Side-chain replacements in a nanobody against glutamate-ammonia-ligase adenylyltransferase

Target, glutamate-ammonia-ligase adenylyltransferase from Pseudomonadota (possibly one domain): MIAHPEWLTELESQPPQADEWQHYAAWLQEALCNVSDEAGLMRELRLFRRRIMVRIAWAQTLALVTEESILQQLSYLAETLIVAARDWLYDACCREWERRAMRRAKRNRC

Starting nanobody, numbered sequentially like the target: QVQLQESGGGLVQPGGSLRLSCAASGDLSGYVGMGWYRQSPGKQRELVATITRRDTLYHVYSVKGRFTISRENAKNAWYLQMNSLKPEDTGVYYCHAPSKTFRISWGQGTQVTVSS

Here is the predicted structure of the unmutated complex.
């Protein structure tokens, strides 16, 4: 069952394009902008992957793009998700380290 | 939905420079980035450069180091500075803005011709 019926409306009004993978990072960055913890990060990464996978499957089923393009889109999606997770976790680690350094300012430096 | 208008195209000699401008009218709050595509004669359109709302930059490899994208939030505008232009940079340049819902708004295009 489709838990996101609005995705069908998106597919009909904005059919998948062969070059849309170039926007994956911008779309994912916006989806992650208000995420505050790892559980939220994992949920949004899985949701984004599913949303794009539905678009890829639609394009493949309707032969809107070549099979080579499908493989390329899958590769870019995987890379986009990995990079976003790395960057988010790195930034979260830096923020926590800065918070700890402020609490320890009277003892040592980071 | 936003309306996008390009300006700054024209004829330029190889090695020259042009600055393209895109002005947006309307609300950009539903958009995740802005950028530039080009379409050369006989080729598919290609992304040239994009900048996200969080100032992350993406450039296609063939223009890296020669083209620079920037934006001016106060004017709802973004720019493409094109240096060291080559004849293969000839084409129609479109500004664009991708939305959160996969809709992409496009300008009408501006012609850039690099010829001696």
């Amino acid at each position: 069952m489709i838990a996101h019926p609005e995705w069908l409306t998106e597919l009909e009004s904005q059919p998948p394009q062969a070059d849309e993978w170039q926007h994956y990072a911008a779309w994912l960055q916006e989806a992650l902008c208000n995420v505050s913890d790892e559980a939220g990060l994992m949920r949004e990464l899985r949701l984004f992957r599913r949303r794009i996978m539905v678009r890829i499957a639609w394009a493949q089923t309707l032969a809107l793009v070549t099979e080579e393009s499908i493989l390329q889109q899958l590769s870019y999606l995987a890379e986009t998700l990995i990079v976003a997770a790395r960057d988010w976790l790195y930034d979260a680690c830096c923020r926590e380290w800065e918070r700890r350094a402020m609490r320890r300012a009277k003892r040592n430096r980071c | 939905q936003v309306q996008l208008q390009e300006s700054g195209g024209g004829l330029v000699q190889p090695g020259g420079s042009l600055r393209l401008s895109c002005a947006a009218s309307g609300d950009l709050s539903g958009y995740v980035g802005m950028g530039w595509y080009r379409q050369s004669p006989g080729k598919q359109r290609e992304l040239v450069a994009t900048i996200t709302r969080r100032d992350t930059l993406y450039h296609v490899y063939s223009v890296k180091g020669r083209f620079t994208i920037s934006r001016e939030n106060a004017k709802n505008a973004w720019y493409l500075q094109m240096n060291s232009l080559k004849p293969e940079d000839t084409g129609v340049y479109y500004c664009h803005a991708p939305s959160k819902t996969f809709r992409i708004s496009w300008g009408q295009g501006t012609q850039v011709t690099v010829s001696s």

All structures and binding outcomes here are predictions, with no experimental measurements behind them.

1. The starting nanobody is the first incumbent, the design to beat. Its Thr52 (CDR2) touches target Ala26 and hydrogen-bonds to Gln29, while its Ser99 (CDR3) makes a backbone hydrogen bond to target Trp27. Is a candidate with Thr52→Ser and Ser99→Tyr predicted to bind better, worse or the same? Result: worse, so the incumbent stays. No reliable pose emerges. Losing threonine's methyl group may loosen the fit, but neither replacement can be singled out.

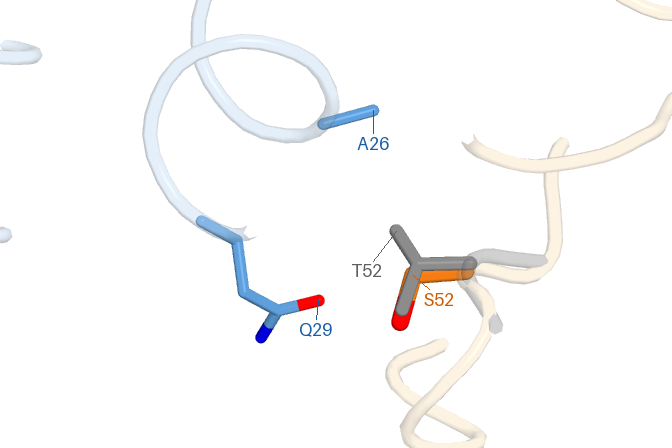
Thr52→Ser near target Ala26 and Gln29, overlaid on the earlier pose, with the old side chain gray, the new one orange and target residues blue. Dashes in these pictures mark polar contacts in a single prediction; some don't hold up in repeat predictions, and the text doesn't count them.

2. Ser99→Trp alone puts a bulky ring on the residue whose backbone bonds to target Trp27. What is the predicted effect on binding? Result: unfavourable, and the candidate is dropped. Its placement is uncertain, so contacts offer no explanation.

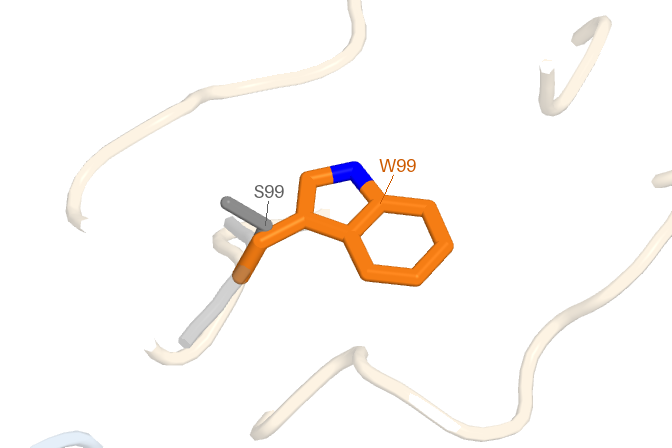
Ser99→Trp, with no target residue near enough to draw.

3. Pro98, in CDR3, rests against target His23. Is Pro98→Leu expected to make the binder stickier? Result: yes, much stickier, and this becomes the incumbent. Leu98 still meets His23. Binder Leu47 gains contact with His23 and binder Tyr58 with Ala26, although binder Val32 loses Ala26 and Trp27. Exchanging proline's rigid ring for a flexible hydrophobic side chain may let the loop settle better against the target helix.

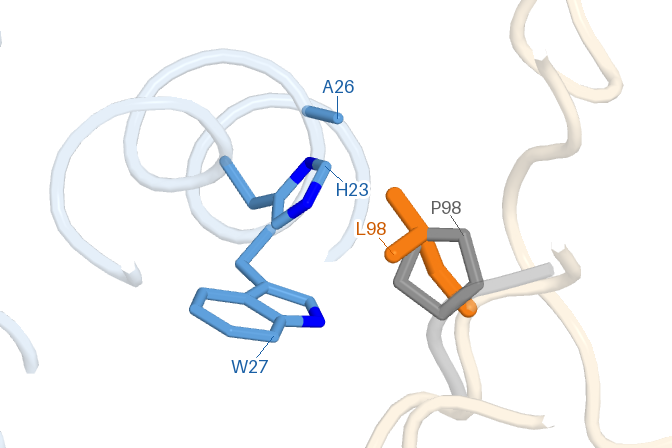
Pro98→Leu with target His23, Ala26 and Trp27.

4. Leu98 touches target His23, and Phe102, also in CDR3, nestles among target Glu10, Trp27, Arg51, Ile52 and Arg55. Do Leu98→Ile and Phe102→Val give better, worse or unchanged predicted binding? Result: far worse, and both are discarded. The pose is unreliable. Valine probably cannot fill the ring's space, though isoleucine's branching near the backbone could also hurt.

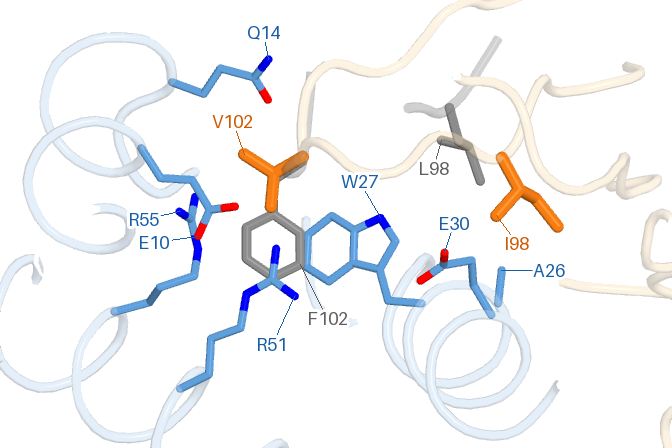
Phe102→Val and Leu98→Ile with target Glu10, Gln14, Ala26, Trp27, Glu30, Arg51 and Arg55.

5. Leu98→Gln alters the contact with target His23, and Arg103→Gly removes a CDR3 side chain lying against target Gln14. How does modelled binding respond? Result: very unfavourably, leaving the incumbent in place. There is no dependable pose. A polar group at 98 or a looser backbone at 103 could be responsible.

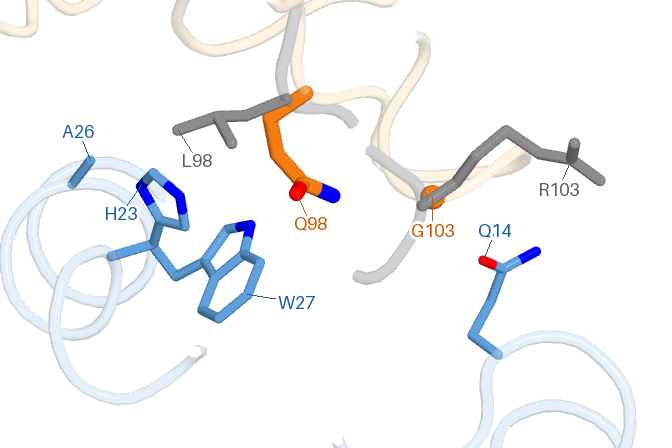
Leu98→Gln and Arg103→Gly, overlaid on the earlier pose, with target Gln14, His23, Ala26 and Trp27.

6. In CDR3, Thr101 only grazes target Glu10, Gln14 and Arg51, and Ile104 brushes target Gln14 and His23. Do Thr101→Val and Ile104→Leu make the binder stickier in the prediction? Result: no, much less sticky, so neither is kept. The candidate cannot be placed confidently. Such faint contacts do not explain the loss; these residues may help shape the loop.

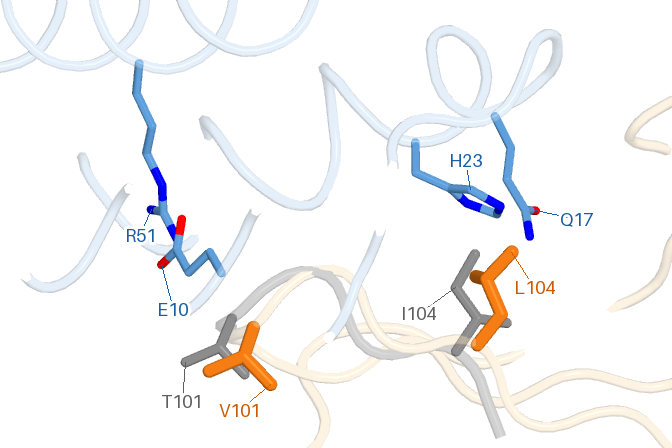
Thr101→Val and Ile104→Leu with target Glu10, Gln17, His23 and Arg51.

7. Ser99 bonds through its backbone to target Trp27, and Arg103 leans on target Gln14. With Ser99→Tyr and Arg103→Lys, is predicted binding better, worse or the same? Result: better, and both enter the incumbent. The two contacts persist, and binder Val32 regains Ala26 and Trp27, hinting at an indirect improvement in seating. The credit cannot be divided, but Tyr99, also present in the first candidate, is evidently acceptable in this setting.

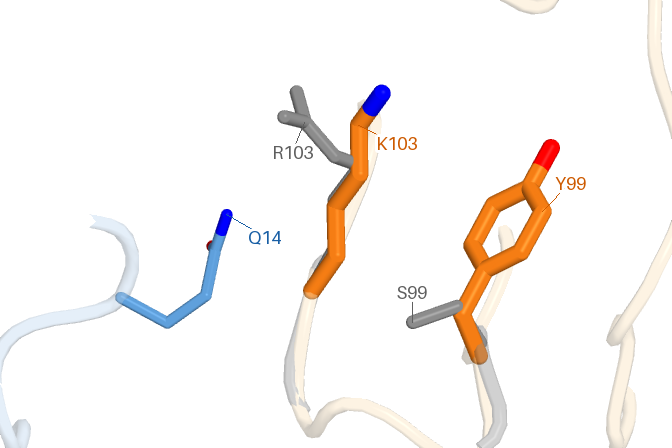
Ser99→Tyr and Arg103→Lys with target Gln14.

8. Tyr58, in CDR2, covers target Ala25 and Ala26, and Ile104 now touches target Trp27. What do Tyr58→Arg and Ile104→Leu do to computed binding? Result: it suffers greatly, and the incumbent stands. Arg58 finds no lasting partner, and Leu104 only skims His23. A charged side chain seems a poor match for two alanines, though Leu104 has now appeared in two losing candidates.

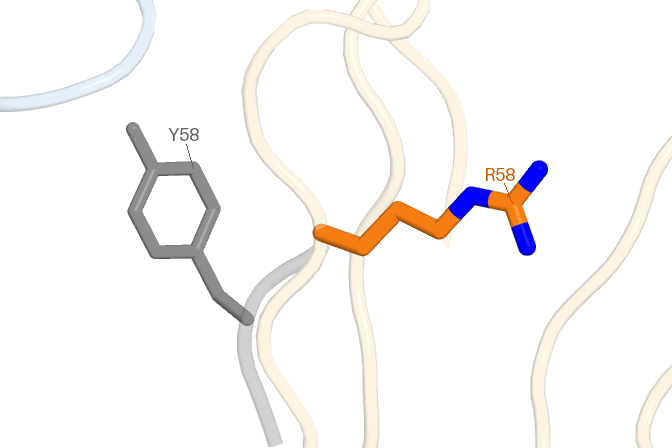
Tyr58→Arg, with the old binder overlaid on the new pose and no target residue near enough to draw.

9. Arg54, in CDR2, touches target Gln29 and Cys33, while Lys100, in CDR3, makes a backbone hydrogen bond to target Arg51. Are Arg54→His and Lys100→Trp predicted to make the binder stickier? Result: yes, and both are carried forward. His54 keeps the old contacts and hydrogen-bonds to Glu30. Trp100 retains the backbone bond and spreads across Trp27, Glu30, Ala31 and Arg51, while binder Leu98 reaches Trp27. The broad ring plausibly buries more surface, but histidine may contribute too.

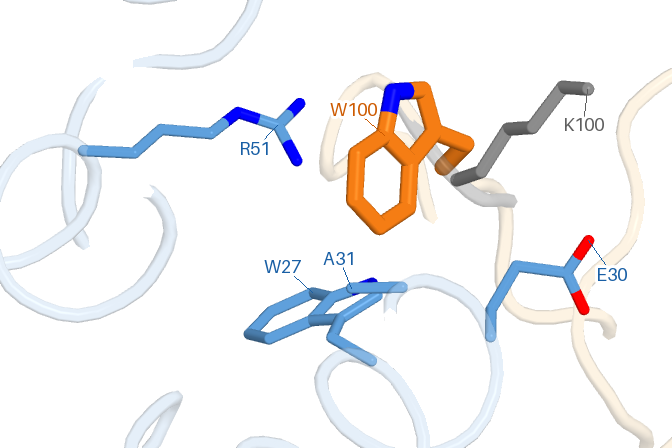
Lys100→Trp with target Trp27, Glu30, Ala31 and Arg51.

10. Arg53, in CDR2, forms a salt bridge with target Glu30, which Trp100 also touches along with Trp27, Ala31 and Arg51. Is a candidate with Arg53→Lys and Trp100→Ile predicted to be better, worse or the same? Result: worse, so it is set aside. Lys53 preserves the bridge. Ile100 keeps the backbone bond to Arg51 but otherwise touches only Glu30, and binder Leu98 loses Trp27. Reduced packing is a likely cause, although lysine is not cleared.

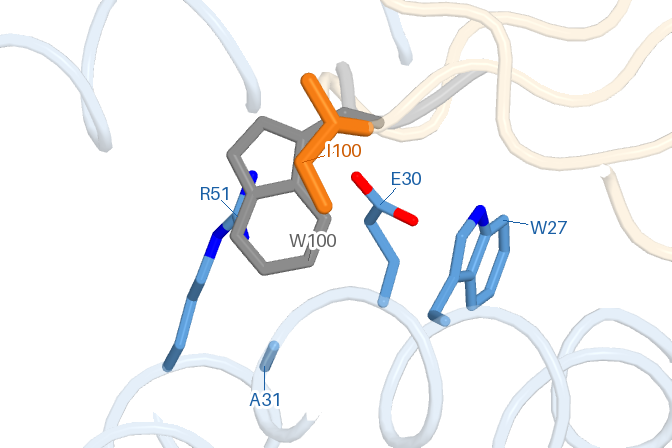
Trp100→Ile with target Trp27, Glu30, Ala31 and Arg51.

11. Arg53→Phe changes the salt-bridge partner of target Glu30, and Tyr99→Leu changes the residue backbone-bonded to target Trp27. What effect is expected on binding? Result: strongly unfavourable, and the incumbent holds. No trustworthy pose appears. Phenylalanine cannot pair with glutamate's charge, which may account for part of the loss.

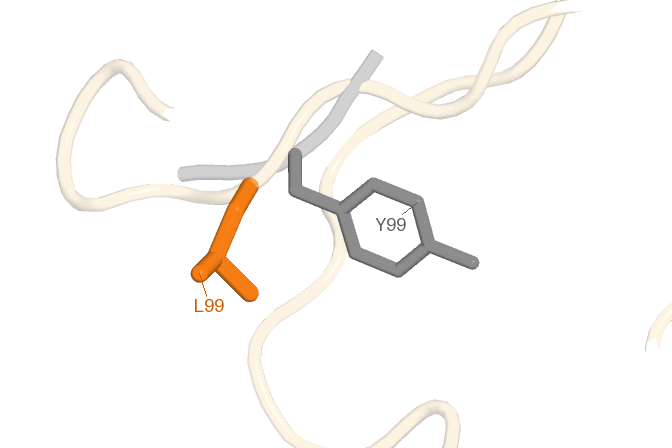
Tyr99→Leu, with no target residue near enough to draw.

12. Thr52 touches target Ala26 and hydrogen-bonds to Gln29; Phe102 sits among target Glu10, Gln14, Trp27, Arg51, Ile52 and Arg55. Do Thr52→His and Phe102→Tyr make the modelled binder stickier? Result: no, far less sticky, and both are dropped. The binding position is uncertain. Each replacement adds bulk at a close contact, so either could cause crowding.

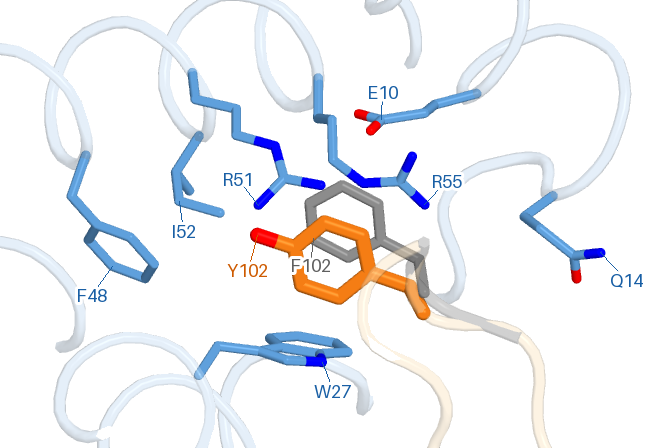
Phe102→Tyr, overlaid on the earlier pose, with target Glu10, Gln14, Trp27, Phe48, Arg51, Ile52 and Arg55.

13. Tyr58 lies over target Ala25 and Ala26, and Tyr99's backbone bonds to target Trp27. Do Tyr58→Phe and Tyr99→Pro leave predicted binding better, worse or the same? Result: far worse, so the incumbent remains. Both positions keep their contacts, but binder Val32 loses Ala26 and Trp27, and binder Thr52 fits less closely against Gln29. Proline may distort CDR3, or the missing hydroxyl at 58 may matter.

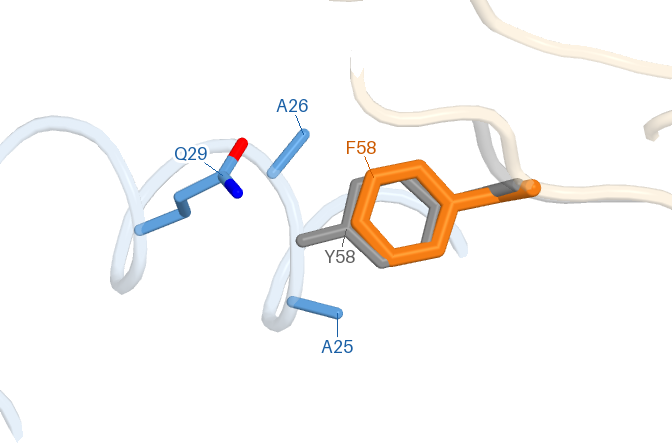
Tyr58→Phe with target Ala25, Ala26 and Gln29.

14. Tyr99→Trp enlarges the residue backbone-bonded to target Trp27, and Thr101→Arg lengthens one that just brushes target Glu10, Gln14 and Arg51. How is binding predicted to change? Result: unfavourably, and neither is adopted. The backbone bond survives and Arg101 forms a salt bridge with Glu10, yet binder Val32 loses Ala26, Leu98 loses Trp27 and Trp100 loses Ala31. A new charge pair apparently need not repay disturbed packing. Trp99 was also unfavourable alone.

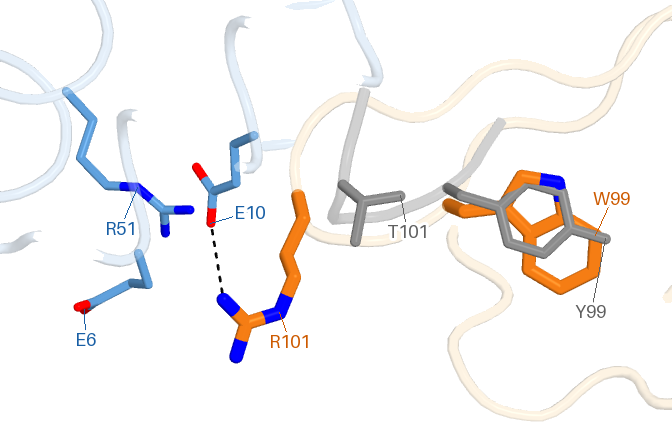
Thr101→Arg and Tyr99→Trp with target Glu6, Glu10 and Arg51.

15. Arg53 pairs with target Glu30, and Tyr99 holds target Trp27 through its backbone. Should Arg53→Lys with Tyr99→Gly be stickier, according to the prediction? Result: no, much less sticky, and the incumbent is retained. Both interactions remain, but binder Val32 again loses Ala26 and Trp27. Tyrosine's side chain may support the neighbouring fit, though Lys53 was also in an earlier losing candidate.

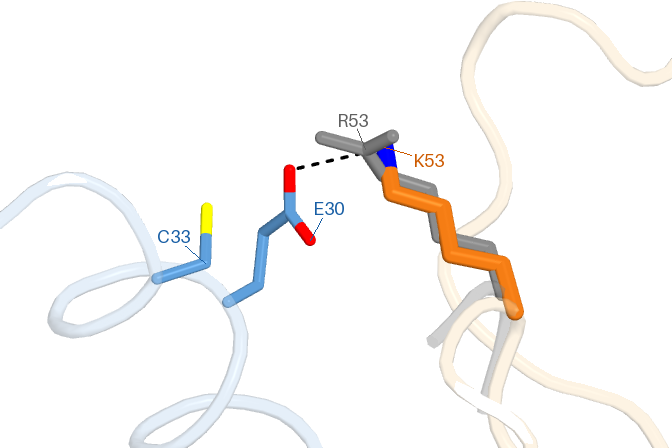
Arg53→Lys with target Glu30 and Cys33.

16. Tyr58 rests on target Ala25 and Ala26, while Thr101 lightly touches target Glu10, Gln14 and Arg51. Are Tyr58→Leu and Thr101→Glu predicted to bind better, worse or the same? Result: far worse, so both are discarded. Leu58 still reaches the alanines, but Glu101 brings a negative charge close to Glu10, and binder Thr52 loses its hydrogen bond to Gln29. Repulsion is a plausible cause, alongside the loss of tyrosine's ring.

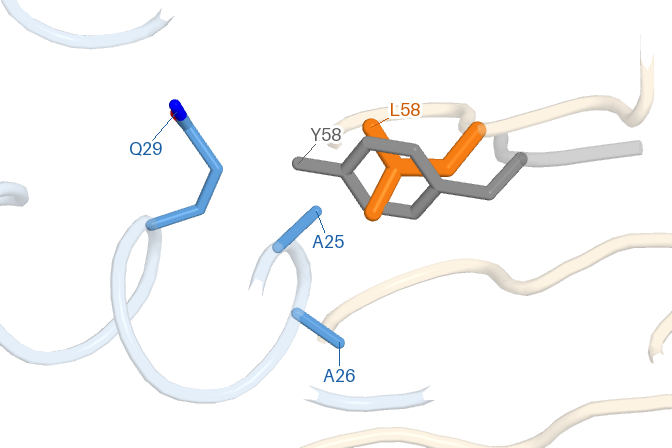
Tyr58→Leu with target Ala25, Ala26 and Gln29.

The best design carries Arg54→His, Pro98→Leu, Ser99→Tyr, Lys100→Trp and Arg103→Lys. It has a confidently modelled interface and is predicted to bind far better than the start.

Final nanobody: QVQLQESGGGLVQPGGSLRLSCAASGDLSGYVGMGWYRQSPGKQRELVATITRHDTLYHVYSVKGRFTISRENAKNAWYLQMNSLKPEDTGVYYCHALYWTFKISWGQGTQVTVSS

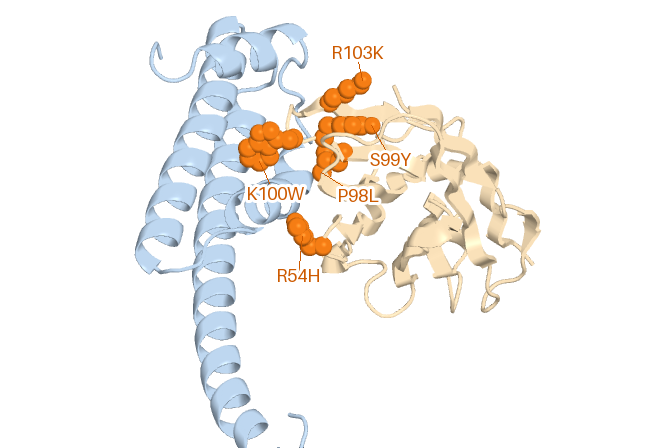
The final complex, target pale blue and binder pale orange, with side chains that differ from the start as orange spheres.

The predictions favor a binder that covers the target helix from Gln22 to Cys33, with hydrophobic CDR3 side chains gathered around target Trp27. Leu98, against target His23 and Trp27, is the only gain shown by a single replacement. Trp100 supplies a broad ring reaching target Ala31 and Arg51, and Phe102 fills the site by target Arg51, Ile52 and Arg55. Tyr99 provides a backbone bond to Trp27, and Lys103 meets target Gln14.

Elsewhere, the favored binder offers polar Thr52 and Thr56 to target Gln29, positive Arg53 and hydrogen-bonding His54 to Glu30, and Tyr58 to Ala25 and Ala26. Binder Val32 adds hydrophobic contact with the helix, while framework Tyr37 and Leu47 meet target His23 and Arg45 pairs with target Asp19.

The predictions discourage tryptophan at binder position 99. With less certainty, because the replacements came in pairs, they also discourage shrinking Trp100, resizing Thr52 or Phe102, replacing Arg53, Tyr58, Tyr99 or Ile104, and exchanging Thr101, particularly for a negative charge beside target Glu10.